# Redesigning a minibinder against a winged helix-turn-helix domain

The target is a winged helix-turn-helix domain-containing protein from Muribaculaceae; the sequence used here may be just one domain of it. The site spans a helical face and the neighboring strands and loop of the wing, a surface rich in arginine and lysine.

Target sequence: MCGTLNGTLNDTERVVLDFIQSSPGITANLLIEKTNKSVRTIRRSVKSLIDKNFVEYRGSKKTGGHYIVPESQK

Starting design, a 92-residue minibinder: MSEHEMKELIDEIADRTVDLIESLGLAGSPSFLALVDVFDRIKYRSSSREKRRFLNAVRNGDVDEIARILVENGMSERDAREQARRIVEAMQ

This is the structural model for those sequences.
Amino acid sequence: MCGTLNGTLNDTERVVLDFIQSSPGITANLLIEKTNKSVRTIRRSVKSLIDKNFVEYRGSKKTGGHYIVPESQK
Amino acid sequence: MSEHEMKELIDEIADRTVDLIESLGLAGSPSFLALVDVFDRIKYRSSSREKRRFLNAVRNGDVDEIARILVENGMSERDAREQARRIVEAMQ
């Protein structure tokens, strides 16, 4: 399946993606703290990135976090 | 109910809870930020059975059961009761 990019990302999506790239496994809580954006804005952006297959959630229930989807798994 | 439908309902519960807590000016609290992580864990890292358990607890307004589920997903017992009440309130 091609289509790993879905056109343009908005500014918040790019910031969130950059944080996940630099800090694999980062939680939504940390994203909210680091970006100073509202909880709703971060939740929406993360959901959008997951729906677009840029990001996936991995790990245990207690230690899980957000990771970049590897090209080999698309 | 499909896995996709359960994830969407979990998102709706999360969005309503976030909206309520943000409207109260409490969005920066450590216990609420922890709750956001727990919603993600339930959505993405729990089985279909666990998702149904959570959705049934919310539908029934079962604060004690919701709190138990929140603890199982990494929240302290004290914080879990607090947030379980808010989840039920958000869905009324």
């Amino acid at each position: 399946m091609c289509g790993t990019l879905n056109g343009t990302l908005n500014d918040t999506e790019r910031v969130v993606l950059d944080f996940i790239q630099s800090s694999p496994g980062i939680t939504a809580n940390l994203l909210i703290e680091k970006t100073n954006k509202s909880v709703r804005t971060i939740r929406r952006s993360v959901k959008s990135l997951i729906d677009k297959n840029f990001v996936e959630y991995r790990g245990s229930k207690k230690t899980g976090g957000h990771y970049i989807v590897p090209e080999s798994q698309k | 109910m499909s896995e996709h439908e359960m994830k969407e309902l979990i998102d709706e519960i999360a969005d309503r809870t976030v909206d309520l807590i943000e409207s109260l000016g409490l969005a920066g609290s450590p216990s609420f930020l922890a709750l956001v992580d727990v919603f993600d864990r339930i959505k993405y890292r729990s089985s279909s059975r666990e998702k149904r358990r959570f959705l049934n607890a919310v539908r029934n307004g079962d604060v004690d059961e919701i709190a138990r589920i929140l603890v199982e997903n990494g929240m302290s017992e004290r914080d879990a009761r607090e947030q379980a009440r808010r989840i039920v309130e958000a869905m009324q």

All structures and binding effects described here are computed, not measured in a laboratory.

On the target, the helical face includes Asn29, Ile32, Val39, Arg40, Arg43 and Lys47, while the wing includes Tyr57, Lys61, Lys62 and His66. The binder meets them mainly with its first two helices and the loop that follows. Each trial alters the working design, the best so far, and is compared with it. Changed residues always belong to the binder, and the residues they touch belong to the target.

## The acidic contacts and their neighbors

Trial 1 is Glu50→Asp + Gly74→Ala. Glu50, in the binder's third helix, forms a salt bridge with the target's Lys61, and the loop residue Gly74 grazes Lys62. The result is a large predicted loss, with no reliable bound structure. Aspartate may be too short to reach the lysine, or the loop may need glycine's flexibility.

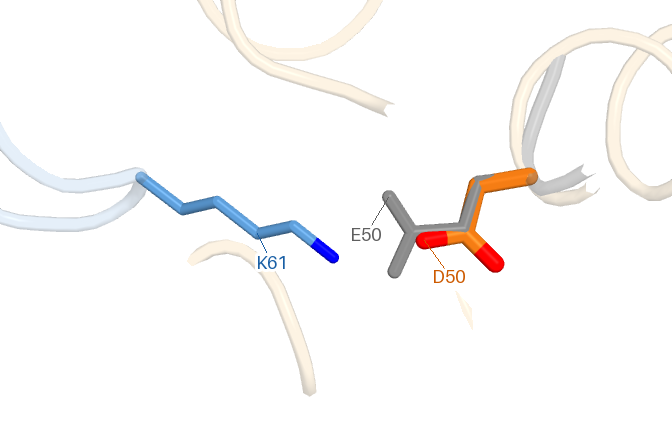
Glu50→Asp near Lys61, overlaid on the earlier pose, with the old side chain gray, the new one orange and target residues blue. The close-ups each come from a single predicted structure, whose polar contacts are dashed; the discussion ignores those that don't recur across predictions.

In trial 2, Asp11→Gln + Asp37→Thr, both changes remove a charge. Asp11, in the first helix, pairs with Arg43. Asp37, in the second, lies against Thr27 and Asn29 and hydrogen-bonds to the backbone of Ala28 and Asn29. Predicted binding is much weaker, and the complex is uncertain. Those backbone groups begin a target helix, where exposed amides and a partial positive charge typically suit a carboxylate, though losing the Arg43 bridge could matter as much.

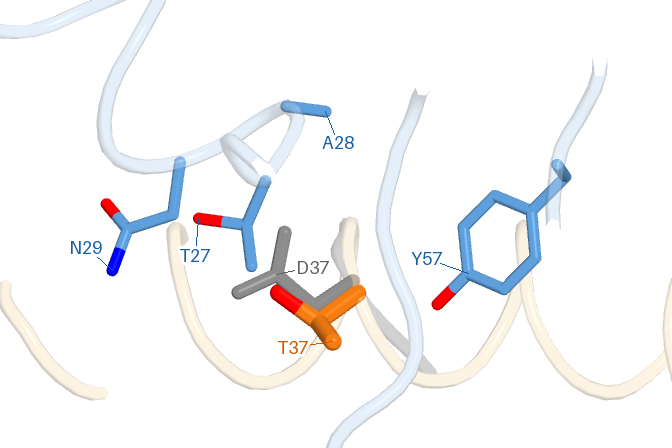
Asp37→Thr near Thr27, Ala28 and Asn29, overlaid on the earlier pose.

Trial 3, Ala14→Gly + Glu22→Asp, stays in the first helix, where Ala14 brushes Arg43 and Glu22 brushes Val39 and Arg40. It underperforms badly in silico, with no dependable placement. Such light contacts do not explain this, but both replacements favor helices less and may loosen this one.

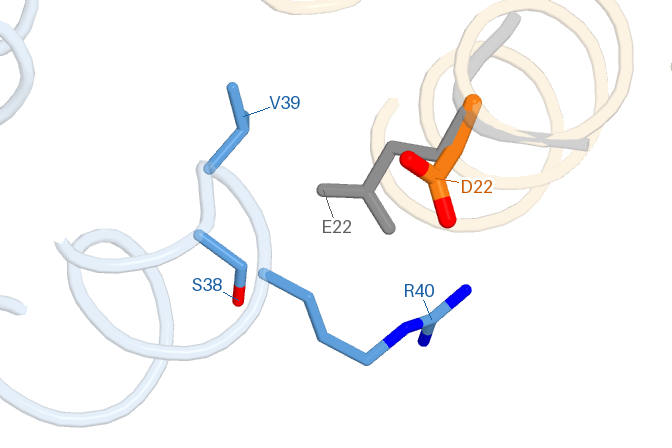
Glu22→Asp near Ser38, Val39 and Arg40, overlaid on the earlier pose.

Trial 4 combines Asp37→Ser + Glu50→Tyr, at the backbone contact with Ala28 and Asn29 and the bridge to Lys61. The pair is predicted to be very damaging, leaving the binding mode unresolved. Both hydroxyls can form hydrogen bonds, but probably cannot stand in for charges on so basic a surface.

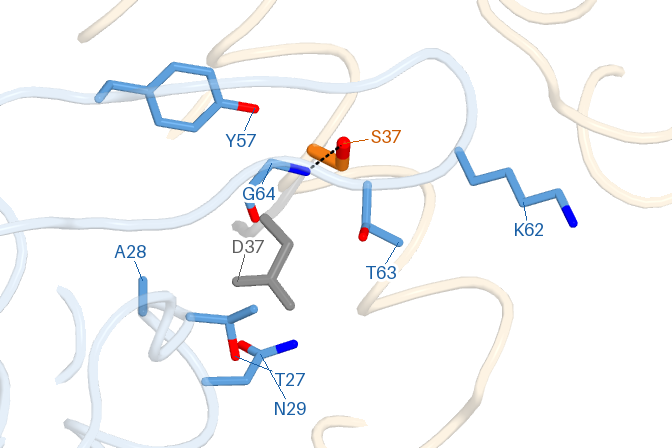
Asp37→Ser with the target's Thr27, Ala28, Asn29 and Tyr57.

Trial 5 makes Glu8→Trp + Asp11→Ser + Ala27→Trp + Arg45→Leu. Glu8 has no lasting contact, Asp11 bridges to Arg43, and Ala27 skims Val39. Arg45, in the loop after the second helix, rests on Tyr57 and Arg58 and hydrogen-bonds to the Gly59 backbone. Predicted binding is sharply reduced, and no credible complex emerges. The missing Asp11 charge and the bulky tryptophans are both plausible causes, so little can be said about leucine.

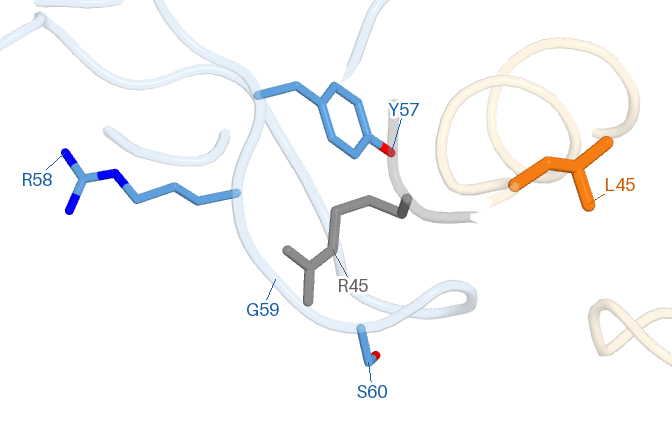
Arg45→Leu near Tyr57, Arg58 and Gly59, overlaid on the earlier pose.

Trial 6, Asp37→Glu + Glu50→Gly, revisits the partners of the Ala28–Asn29 backbone and of Lys61. A large predicted loss follows, without a trustworthy structure. Glutamate keeps the charge at 37 but may overshoot the backbone amides, while glycine gives up the salt bridge and may weaken the third helix.

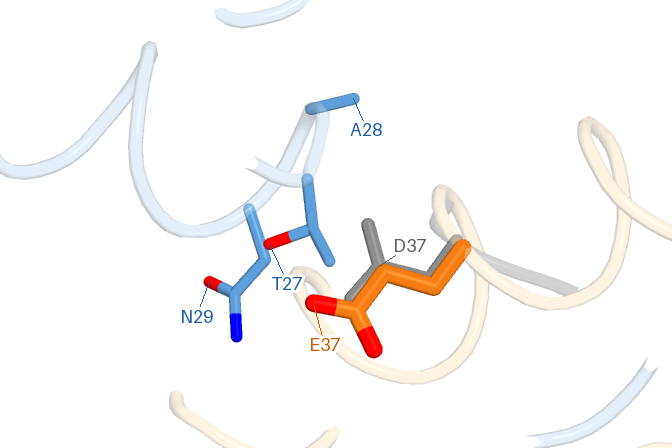
Asp37→Glu near Thr27, Ala28 and Asn29, overlaid on the earlier pose.

## The wing loop and the helical face

Trial 7 is Val18→Ala + Arg45→Met. Val18 sits against Val39 from the first helix, and Arg45 lies along Tyr57, Arg58 and Gly59. The pair outperforms the starting design in silico and becomes the working design. Ala18 still touches Val39, and Met45 covers Tyr57, Gly59 and Ser60 without arginine's hydrogen bond. Elsewhere, the binder's Leu33 gains a backbone hydrogen bond to Asn29, and its Val36 leaves Arg43. Methionine may help by keeping a long, flexible chain while removing positive charge beside the basic wing, but the smaller Ala18 could also let the helix settle better.

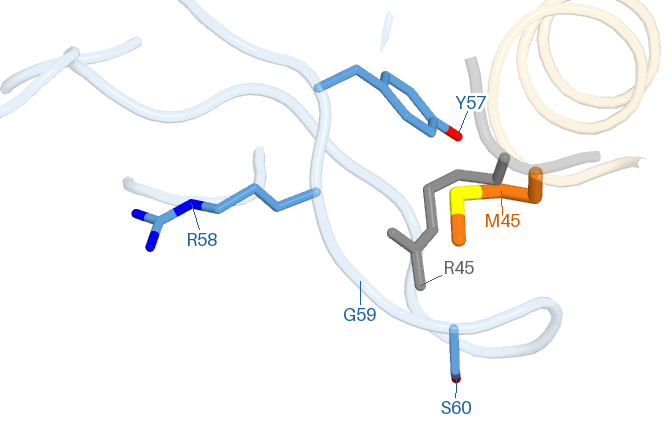
Arg45→Met with the target's Tyr57, Arg58, Gly59 and Ser60.

Trial 8 brings Glu22→Leu + Asp37→Ser. Glu22 lightly meets Ser38, Val39 and Arg40, and Asp37 now contacts Asn29 and bonds to its backbone. Predicted binding is far weaker, with the binder's position in doubt. Serine at 37 has now accompanied a large drop alongside different partner changes, which points toward the aspartate without isolating it.

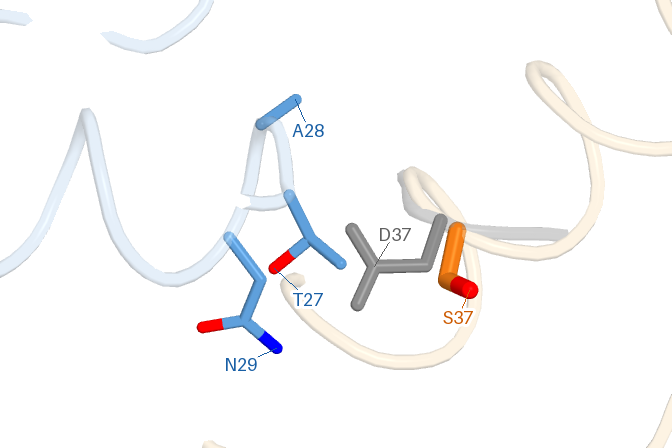
Asp37→Ser near Thr27, Ala28 and Asn29, overlaid on the earlier pose.

Trial 9, Phe32→Ser + Phe39→Gln, replaces aromatic rings in the second helix. Phe32 leans on the target's Val39, and Phe39 just reaches Arg43. Predicted binding is essentially unchanged, and the working design stays as it is. Neither new residue keeps a stable contact, so these rings appear to contribute little that is indispensable.

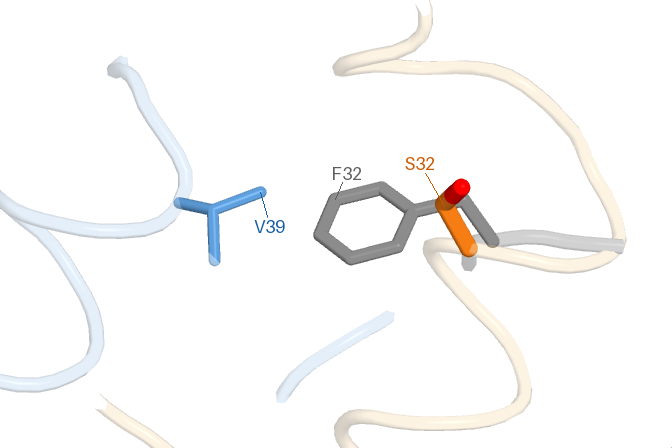
Phe32→Ser with the target's Val39.

Trial 10 is Ala14→Ile + Asp15→Leu + Phe32→Leu + Phe39→His. Asp15 forms a salt bridge with Arg43, which Ala14 and Phe39 only graze, and Phe32 contacts Val39. This set underperforms in silico. Ile14 now lies against Arg43, Leu15 against Arg40 and Arg43, and Leu32 against Val39, while His39 has no regular partner. The binder's Asp40 picks up a bridge to Arg43, its Glu22 bonds to the Val39 backbone and its Val36 meets Ile32, but Asp37 and Leu33 lose their hydrogen bonds to Asn29. The added nonpolar contact apparently fails to repay the lost Asp15 bridge and the disturbance around Asn29.

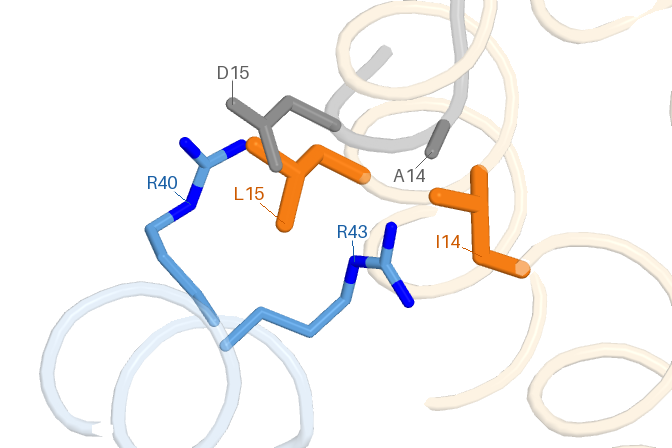
Asp15→Leu and Ala14→Ile with the target's Arg40 and Arg43.

In trial 11, Glu8→Ala + Arg41→Tyr, the first change falls on a residue that now pairs with Lys47. Arg41, in the second helix, lightly touches Tyr57 and Lys61. The predicted loss is large. Ala8 makes no lasting contact, Tyr41 settles against Ser60 and Lys61, and the binder's Leu33 loses its backbone bond to Asn29. The broken Lys47 bridge is one candidate, but the contacts do not clearly account for so steep a drop.

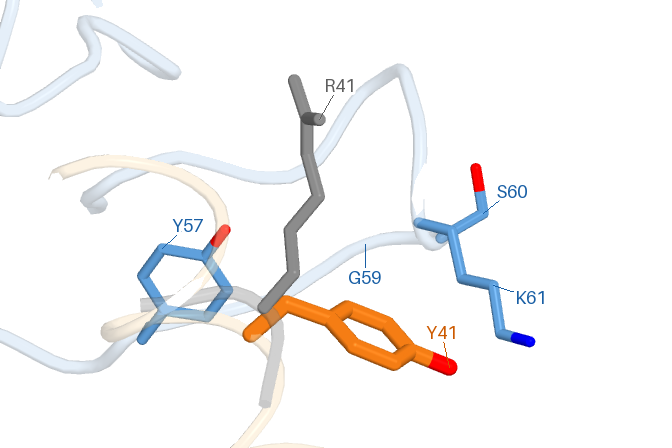
Arg41→Tyr with the target's Tyr57, Ser60 and Lys61.

Trial 12 tests Phe32→Trp + Leu33→His. Phe32 touches Val39, and Leu33 rests on Ile32 while bonding through backbone to Asn29. These changes are predicted to be severely damaging, and no bound arrangement is convincing. Position 32 has accepted a smaller residue, but tryptophan may crowd it; alternatively, polar histidine may suit Ile32 poorly.

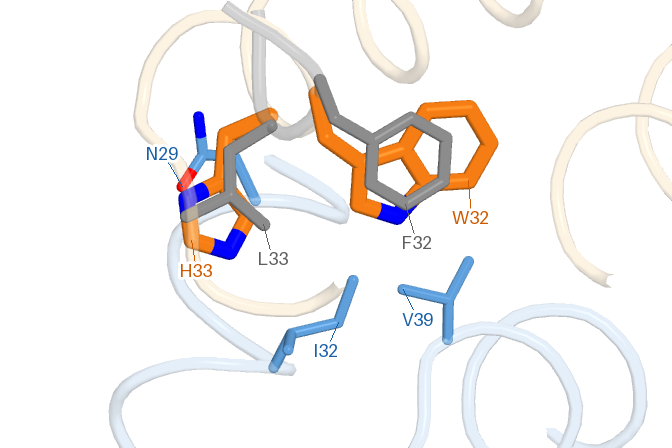
Leu33→His and Phe32→Trp near Asn29, Ile32 and Val39, overlaid on the earlier pose.

## Around the target's Tyr57

Trial 13 is Asp40→Glu + Ser47→Thr. Asp40 lies against Tyr57 from the second helix, and the loop residue Ser47 has no consistent contact. Predicted binding is improved, and both changes join the working design. Glu40 keeps Tyr57 and adds a hydrogen bond to His66, while Thr47 stays clear of the target. The binder's Asp15 gains contact and a salt bridge with Arg40, its Arg41 presses on Tyr57, and its Leu33 gives up the Asn29 bond. Glutamate's extra methylene probably supplies the reach to His66, although threonine could contribute by shaping the loop.

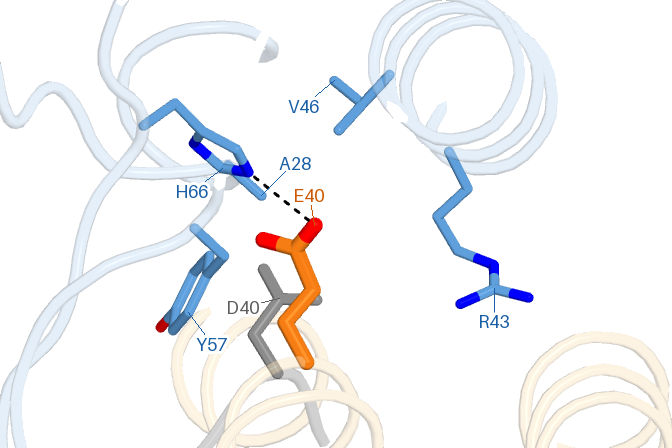
Asp40→Glu with the target's Arg43, Val46, Tyr57 and His66.

Trial 14 makes Glu8→Trp + Glu22→Met + Lys43→Asn + Glu72→Gln. Glu8 bridges to Lys47; the others have only glancing contacts, Glu22 with Val39, Lys43 with Lys47, and Glu72 with Lys61 and Lys62. Predicted binding is greatly reduced, with no well-defined complex. The binder becomes less negative overall, which may weaken its attraction to this basic site.

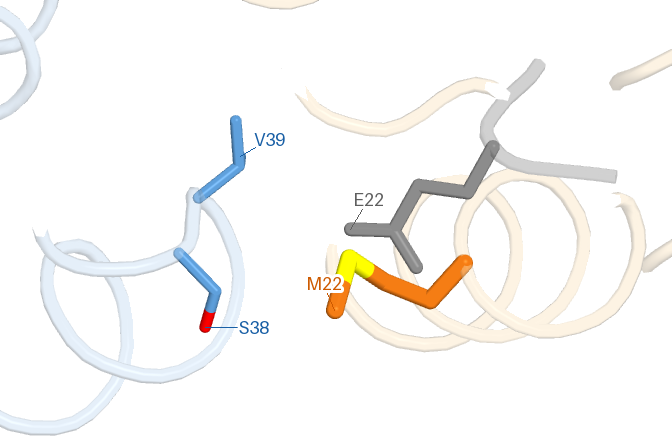
Glu22→Met with the target's Ser38 and Val39.

Trial 15, Arg41→Gln + Tyr44→Met, alters the second helix where it faces the wing. Arg41 runs along Tyr57, Lys61 and Lys62 and bonds to the Lys61 backbone, while Tyr44 covers Ile50 and Tyr57. The variant strongly underperforms in silico and cannot be placed reliably. Both replacements are smaller, and methionine lacks a flat ring, so the packing around Tyr57 may be left incomplete.

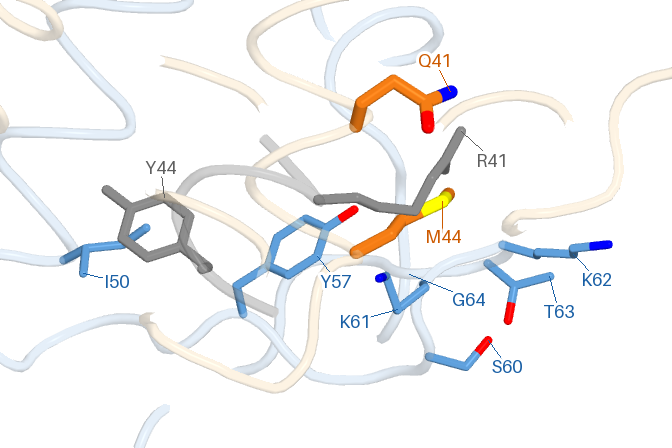
Arg41→Gln and Tyr44→Met near Ile50, Tyr57, Lys61 and Lys62, overlaid on the earlier pose.

Trial 16 is Glu8→Arg + Arg41→Trp, replacing the partner of Lys47 and the arginine that spans Tyr57, Lys61 and Lys62. The pair is predicted to be tolerated, with no clear gain, and is not carried forward. Arg8 has no stable contact, Trp41 lies on Lys61 and Lys62, and the binder's Met45 loses Ser60. Tryptophan's broad ring may substitute for arginine against the lysine chains. Unless the changes offset each other, the Lys47 bridge is dispensable, which makes it a doubtful explanation for trial 11.

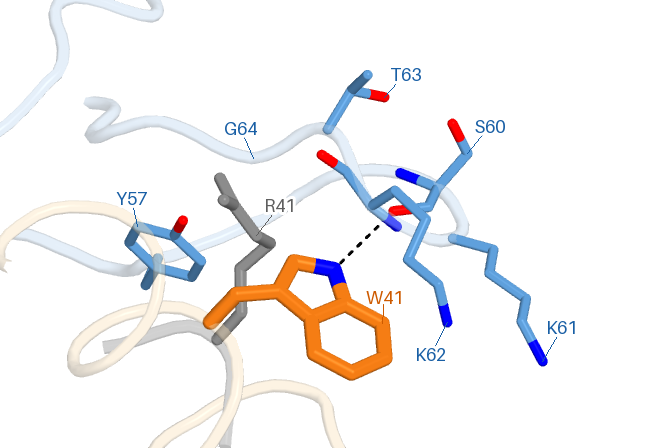
Arg41→Trp with the target's Tyr57, Lys61 and Lys62.

## The periphery and the second helix

Trial 17 combines Ile21→Ala + Ser46→Thr + Arg49→Ser + Arg86→Tyr. These lie in the first helix, the loop after the second, the third helix and the fifth, and none regularly touches the target. The outcome is a predicted gain, and all four enter the working design. Among the new residues only Thr46 reaches the target, brushing Lys61, while the binder's Asp37 regains contact with Thr27. These contacts explain little. Removing two arginines may reduce repulsion from the positive target, or the changes may subtly adjust the binder's fold.

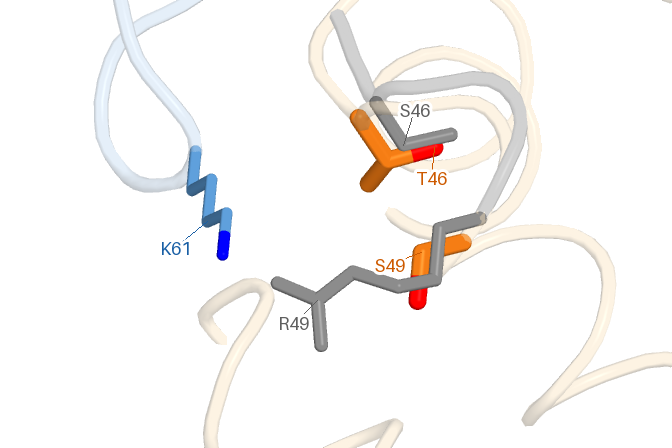
Ser46→Thr and Arg49→Ser with the target's Lys61.

Trial 18 is Asp37→Tyr + Arg41→Met + Met45→Tyr + Asn73→Glu. Asp37 bonds to the Ala28–Asn29 backbone, Arg41 contacts Tyr57, Lys61 and Lys62, Met45 follows the wing from Tyr57 to Ser60, and Asn73 grazes Lys61. Predicted binding is much weaker, and the structure is too uncertain to interpret. Losing the carboxylate at 37 is a likely contributor, though the changes along the wing may add to it.

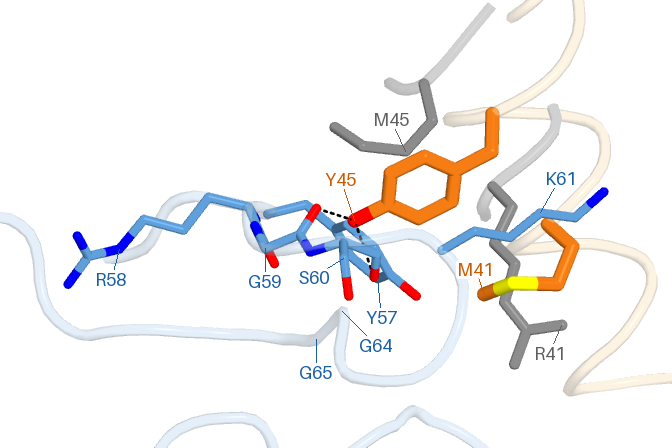
Met45→Tyr and Arg41→Met with the target's Tyr57, Arg58, Gly59, Ser60 and Lys61.

Trial 19 makes Asp15→Glu + Leu33→Phe + Glu40→Val + Glu72→Arg. Asp15 bridges to Arg40 and Arg43, Leu33 sits on Asn29 and Ile32, Glu40 meets Tyr57 and His66, and Glu72 skims Lys61 and Lys62. The set is predicted to be highly damaging, with no dependable complex. Valine cannot hydrogen-bond to His66, arginine brings like charge toward the lysines, and the larger residues at 15 and 33 may fit poorly; any of these could be responsible.

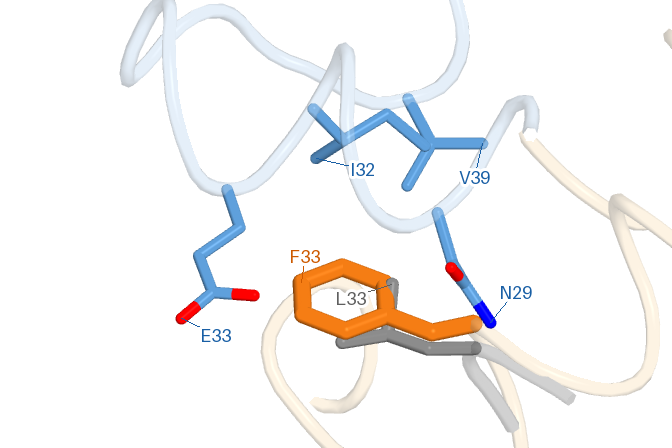
Leu33→Phe with the target's Asn29, Ile32, Glu33 and Val39.

## What the target wants from a binder

The best design comes from trial 17 and carries Val18→Ala + Ile21→Ala + Asp40→Glu + Arg45→Met + Ser46→Thr + Ser47→Thr + Arg49→Ser + Arg86→Tyr. Its predicted binding is far stronger than the starting design's, and its interface is modelled with confidence.

Final design: MSEHEMKELIDEIADRTADLAESLGLAGSPSFLALVDVFERIKYMTTSSEKRRFLNAVRNGDVDEIARILVENGMSERDAREQARYIVEAMQ

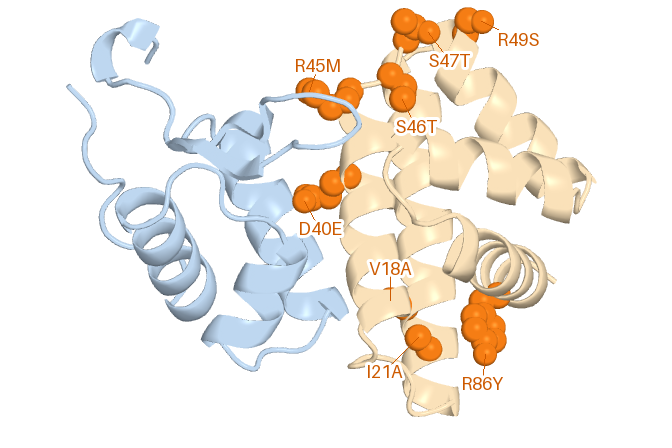
The whole final complex, with the target pale blue, the binder pale orange and side chains that differ from the start as orange spheres.

The predictions favor an acidic binder with well-placed carboxylates. Its Asp11, Asp15 and Asp19 face the target's Arg40 and Arg43, Asp37 meets the backbone of Ala28 and Asn29, Glu40 reaches His66, and Glu50 pairs with Lys61. Every variant that replaces Asp37 or Glu50 shows a large predicted loss, even when the charge is kept, although no change is tested alone.

Between these polar contacts, the models favor moderate nonpolar side chains on the helical face, with Ala18 on the target's Val39 and Leu33 on its Ile32. The binder's Phe32 appears replaceable by something small. Along the wing they favor extended or flat side chains: Tyr44 over the target's Ile50 and Tyr57, uncharged Met45 along Tyr57 to Ser60, and arginine or possibly tryptophan at 41 against the lysines.

The predictions argue against trading the central acids for neutral residues, adding bulk at binder positions 32 and 33, or shrinking 41 and 44 together. They also suggest avoiding surplus positive charge, even at positions that never touch the target.